Redesigning a minibinder for a WXG100 family protein

The target is a WXG100 family type VII secretion protein from Bacillaceae, or possibly one domain of it: MGINVHAAHSQANKISHYASTLRDVQQHLVRARGNLNNGWQAEEMLYVNQAIEQMSRDMAALASKLEGISSDVRSAANDINREEEAKAEREAKAKAEAEAKAKKAHDKK

The starting binder is 75 residues long: MPSDDRKERLVEALTELVRQVFRILRRNGFDDPELLALLKQIFKRGFRKVFKIVYPDPDELERAVDRNMKRIFDA

The site is a largely helical surface. Target residues L22, V25, L29, I52, M55, M59 and L62 form its hydrophobic middle, bordered by H28 and D58. At one end the target presents W40, E44 and Y47, and at the other Y18 and T21. The binder covers this surface with two helices and the loop between them.

All structures and binding effects described here are inferred by computation, not observed in experiments. Each variant is made from, and compared with, the parent sequence, meaning the best design so far.

Variant 1. The binder carrying R6→Q/E12→R is predicted to underperform the starting sequence. On the first helix, R6 forms a salt bridge with target E44, whereas Q6 offers only a hydrogen bond. Binder position 12 has no lasting contact before or after its charge is reversed. Either replacement could be responsible, since a residue can affect the binder's fold or charge without touching the target.

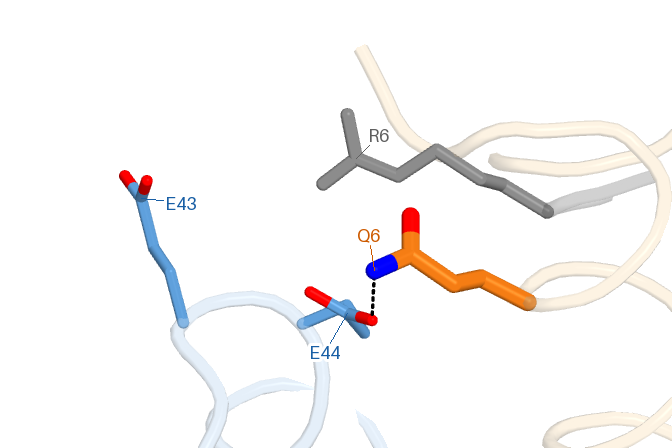
R6→Q near target E43 and E44, with the old side chain in gray, the new one in orange and target residues in blue. Each close-up shows one of several predicted models, with close polar atoms joined by dashes; the text follows the consensus of the predictions, so the two can differ.

Variant 2. F30→A/K49→E is a predicted loss for binding. The binder's loop residue F30 rests against target Y18 and L22, which alanine is too short to reach. On the second helix, K49 lies along target Q50, A51 and Q54, while E49 keeps only A51. Both replacements give up packing, a plausible reason for the decline.

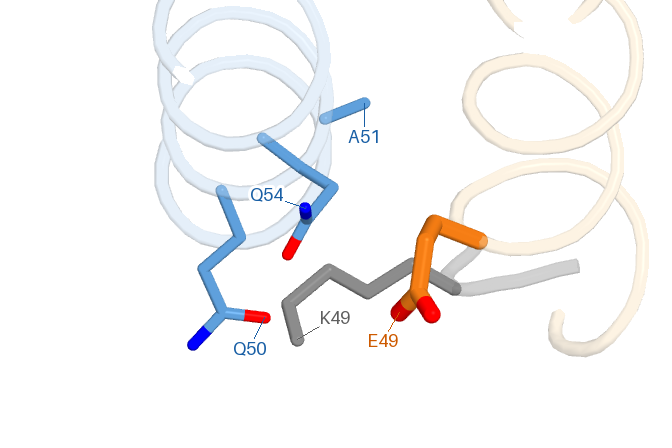
K49→E beside target Q50, A51 and Q54.

Variant 3. The calculations indicate that V18→L/K49→N disfavors complex formation. Binder L18 meets target M55 just as valine does, so its extra bulk finds no new partner. The shorter N49 retains target A51 but loses Q50 and Q54. That echoes the previous variant and suggests that lysine's long chain is useful here, although neither variant changes it alone.

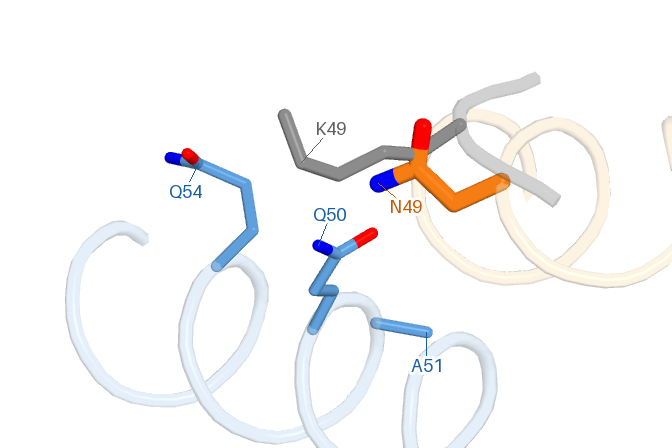
K49→N with target Q50, A51 and Q54.

Variant 4. With R6→Q/I53→H, the binder is predicted to outperform the parent sequence. Q6 trades the salt bridge to target E44 for a hydrogen bond while staying packed against it. H53, like the isoleucine it replaces, lies against target Y47, and its polar aromatic ring may suit tyrosine better. Because R6→Q also appears in variant 1, the different outcomes presumably come from the accompanying replacements. Q6 and H53 both enter the parent sequence.

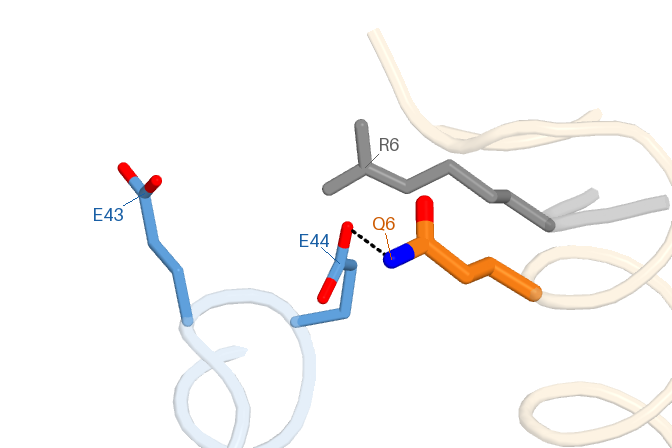
R6→Q alongside target E43 and E44.

Variant 5. G29→I/F43→K is a large computed loss for binding. In the parent sequence, G29 grazes target Y18 and F43 sits against target M59. The variant cannot be placed reliably on the target, so its contacts are unknown. Lysine may bring a charge into a hydrophobic patch, and isoleucine may strain a loop that benefits from glycine's flexibility.

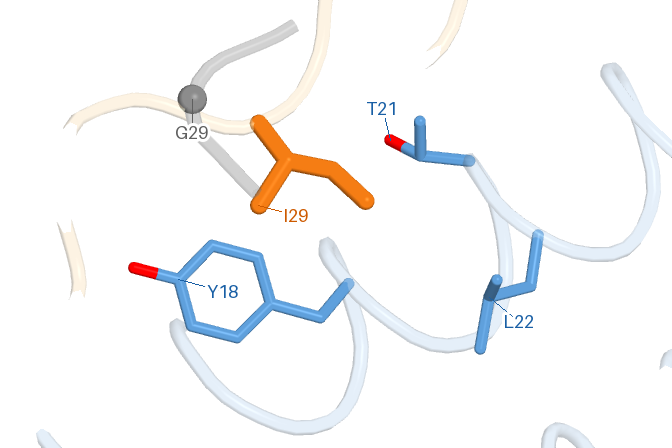
G29→I near target Y18, T21 and L22.

Variant 6. In the calculations, L10→I/L35→A makes the complex less favorable. Binder L10 touches target W40 and E44, while I10, which branches closer to the backbone, exchanges W40 for Y47. At the other end, binder A35 keeps target Y18 but loses leucine's contact with L66. A new salt bridge between binder R9 and target E44 apparently does not make up for the lost packing.

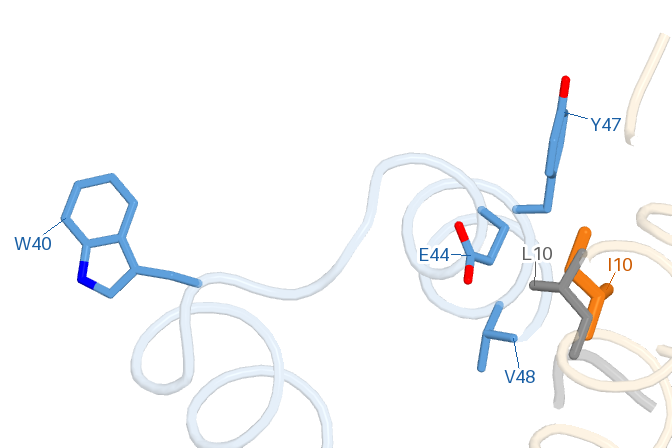
L10→I among target W40, E44, Y47 and V48.

Variant 7. The binder carrying L10→M/V21→D is expected to bind better than the parent sequence. The long, flexible M10 keeps target W40 and E44 and also reaches Y47 and V48. D21 preserves valine's contacts with target V25 and L29 and adds a hydrogen bond to H28, which may offset the cost of placing a charge beside hydrophobic residues. Binder Q20 also settles against target H28. The credit cannot be divided between the replacements, and both are carried forward.

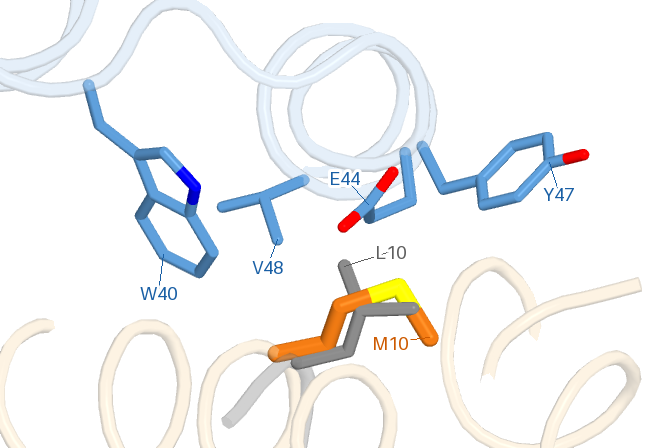
L10→M among target W40, E44, Y47 and V48.

Variant 8. Q6→E/L25→M is a non-event for predicted binding. E6 puts a negative charge near target E44, where glutamine makes a hydrogen bond. Meanwhile, M25 extends leucine's contact with target V25 to T21 and L22. Repulsion and added packing may cancel, or both may matter little. The parent sequence stays as it is.

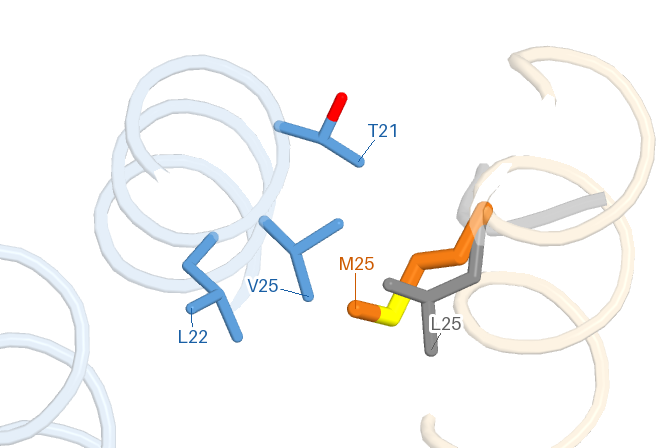
L25→M facing target T21, L22 and V25.

Variant 9. The calculations suggest that F43→L/R45→K works against complex formation. Binder F43 presses on target M55 and M59, which the smaller leucine only brushes. K45 preserves arginine's salt bridge to target D58 and adds contact with Q54. With the charge pair intact, the missing aromatic ring is the likelier cause, though it is not tested alone.

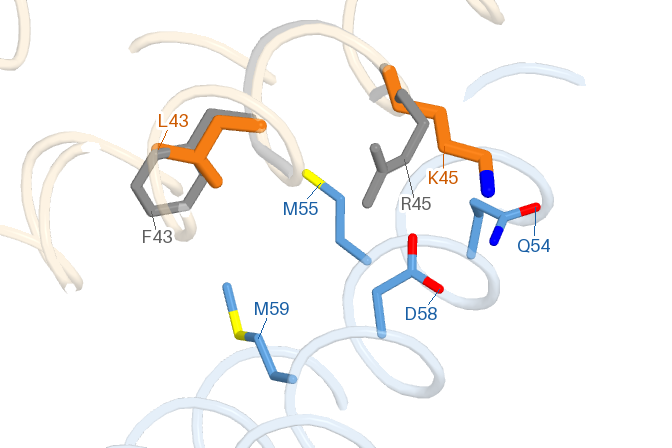
R45→K and F43→L with target Q54, M55, D58 and M59.

Variant 10. Carrying F30→M/L38→E, the binder roughly matches the parent sequence in predicted binding. M30 covers target Y18, T21 and L22, as phenylalanine does in the current parent. E38 still meets target L62, perhaps through the nonpolar stem of its side chain. The preserved contacts fit the even result, and neither replacement is kept.

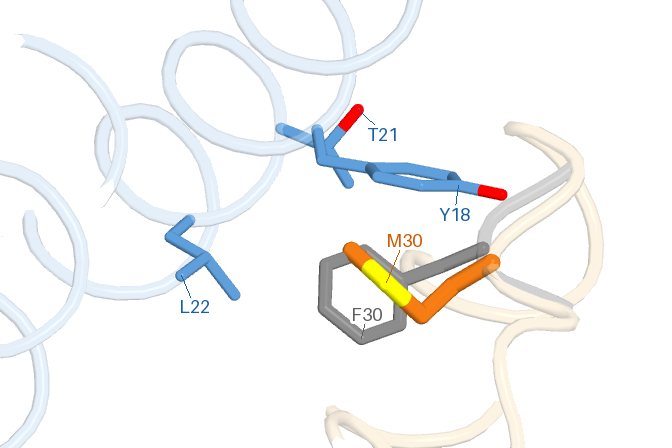
F30→M beside target Y18, T21 and L22.

Variant 11. R9→A/R45→E makes little difference to computed binding. A9 gives up arginine's contact with target W40 and only skims M45, while E45 on the binder loses the salt bridge to target D58. These losses do not explain the neutral outcome, and they hint that neither arginine is essential. The parent sequence is unchanged.

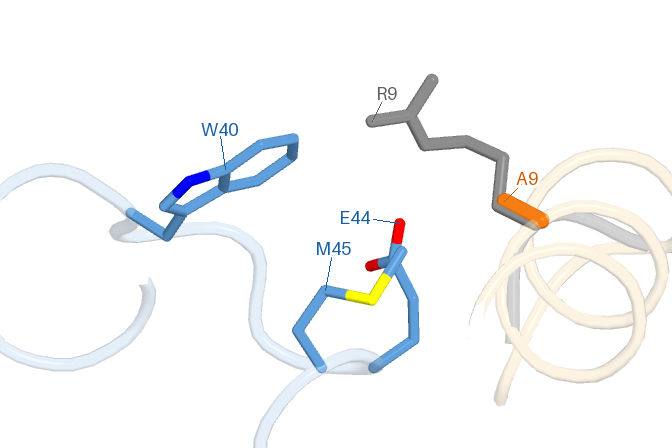
R9→A near target W40, E44 and M45.

Variant 12. The calculations find D21→S/F30→M about neutral toward complex formation. S21 loses the hydrogen bond to target H28 and has only glancing contact with V25 and L29. M30 again takes over the partners of F30. Aspartate therefore looks dispensable at binder position 21, which points tentatively to M10 as the source of the gain in variant 7. Neither replacement is adopted.

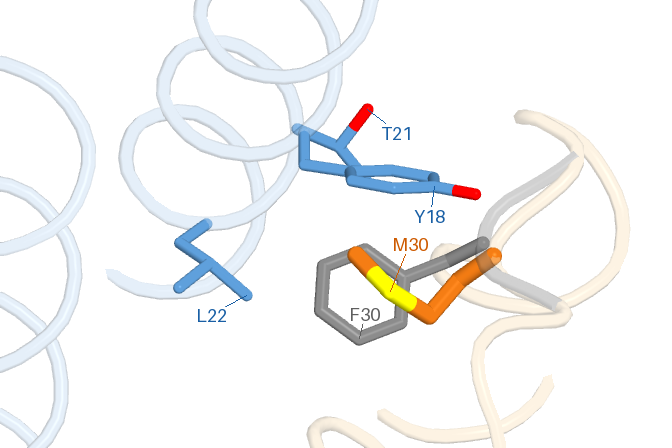
F30→M with target Y18, T21 and L22.

Variant 13. With L17→E/F43→R, the binder is predicted to fall far short of the parent sequence. Binder L17 nestles among target H28, L29, A32 and I52, and F43 covers target M55 and M59. No dependable bound arrangement emerges once both are charged. The likely problem is the cost of stripping water from charged groups in the hydrophobic middle of the site.

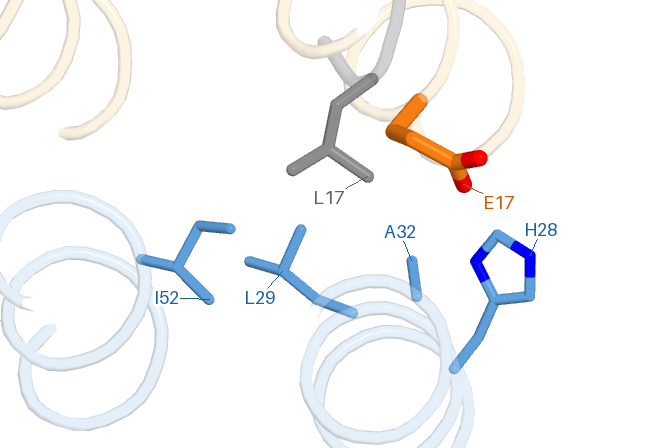
L17→E among target H28, L29, A32 and I52.

Variant 14. L25→F/R45→Q is neither a gain nor a loss for modelled binding. F25 spreads beyond target V25 to T21, L22 and M59, while Q45 drops the salt bridge to target D58 and just reaches Q54. As in variant 8, a pair that broadens contact at binder position 25 brings no net benefit, and the parent sequence stands.

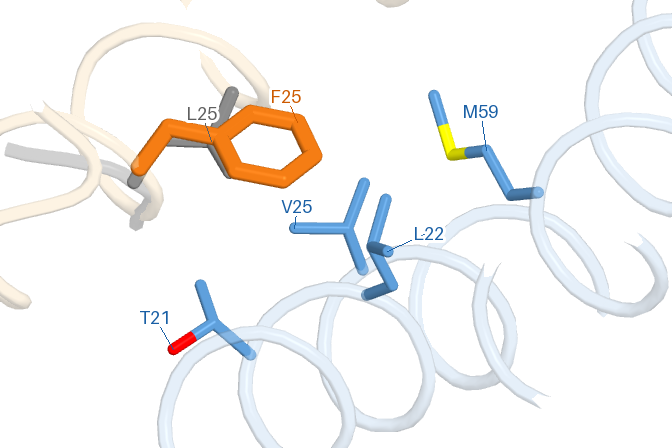
L25→F facing target T21, L22, V25 and M59.

Variant 15. The calculations indicate that M10→I/D31→V strongly disfavors complex formation. I10 holds on to target W40 and E44 but loses Y47 and V48. In the binder's loop, V31 cannot make the hydrogen bond that aspartate forms with target Y18. Contacts thus disappear at both ends of the site, which may explain the size of the drop. Isoleucine at binder position 10 also accompanies the decline in variant 6.

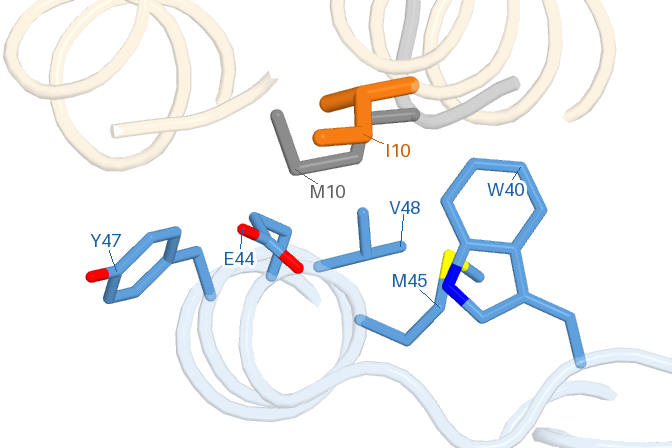
M10→I among target W40, E44, M45, Y47 and V48.

Variant 16. The binder carrying L17→R/L39→W is expected to bind far less well than the parent sequence. Arginine puts a charge where L17 meets target L29, A32 and I52, and tryptophan adds bulk where L39 fits against target L22 and M59. The modelled complex is too uncertain to read, but buried charge and crowding are both plausible causes. Either sign of charge at binder position 17 now coincides with a large loss, each time alongside another replacement.

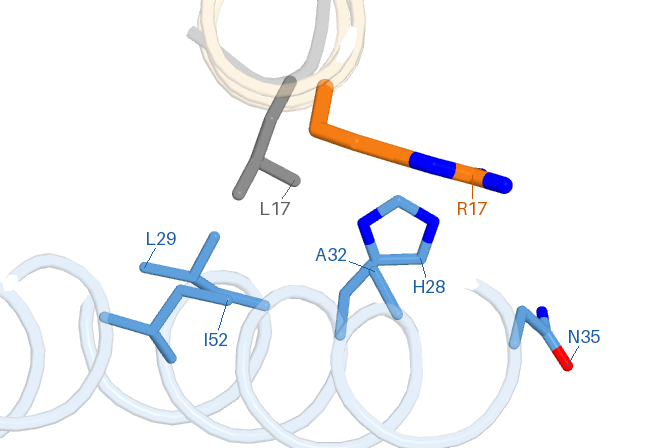
L17→R among target H28, L29, A32, N35 and I52.

The best design is variant 7, which carries R6→Q/L10→M/V21→D/I53→H and is predicted to bind far better than the starting binder: MPSDDQKERMVEALTELVRQDFRILRRNGFDDPELLALLKQIFKRGFRKVFKHVYPDPDELERAVDRNMKRIFDA

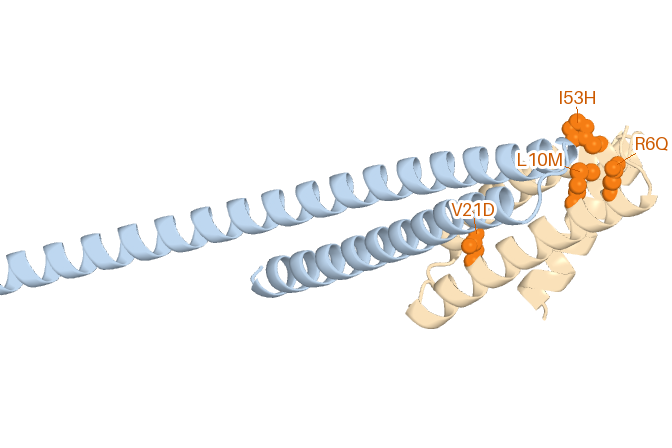
The final complex, with the target in pale blue, the binder in pale orange and side chains that differ from the start as orange spheres.

The predictions favor a binder with a hydrophobic center: leucine at 17 against target L29, A32 and I52, and L39, I42 and F43 over the target patch around M55 and M59. They argue against charges at binder positions 17 and 43, a smaller side chain at 43 and added bulk at 29 or 39, although all of this evidence comes from paired replacements.

At one end, they favor a long, flexible methionine at binder position 10, spanning target W40 to V48, over a branched isoleucine. Binder H53 against target Y47 and binder Q6 beside target E44 accompany it. At the other end, they favor a binder that holds target Y18 with phenylalanine or methionine at 30, a hydrogen-bonding aspartate at 31 and leucine at 35, avoiding alanine at 30 and 35.

Along the edges, lysine appears preferable at binder position 49, while 9, 21, 25, 38 and 45 tolerate the replacements tried. Overall, the predictions favor well-fitted hydrophobic packing, secured at both ends of the site, over any particular salt bridge.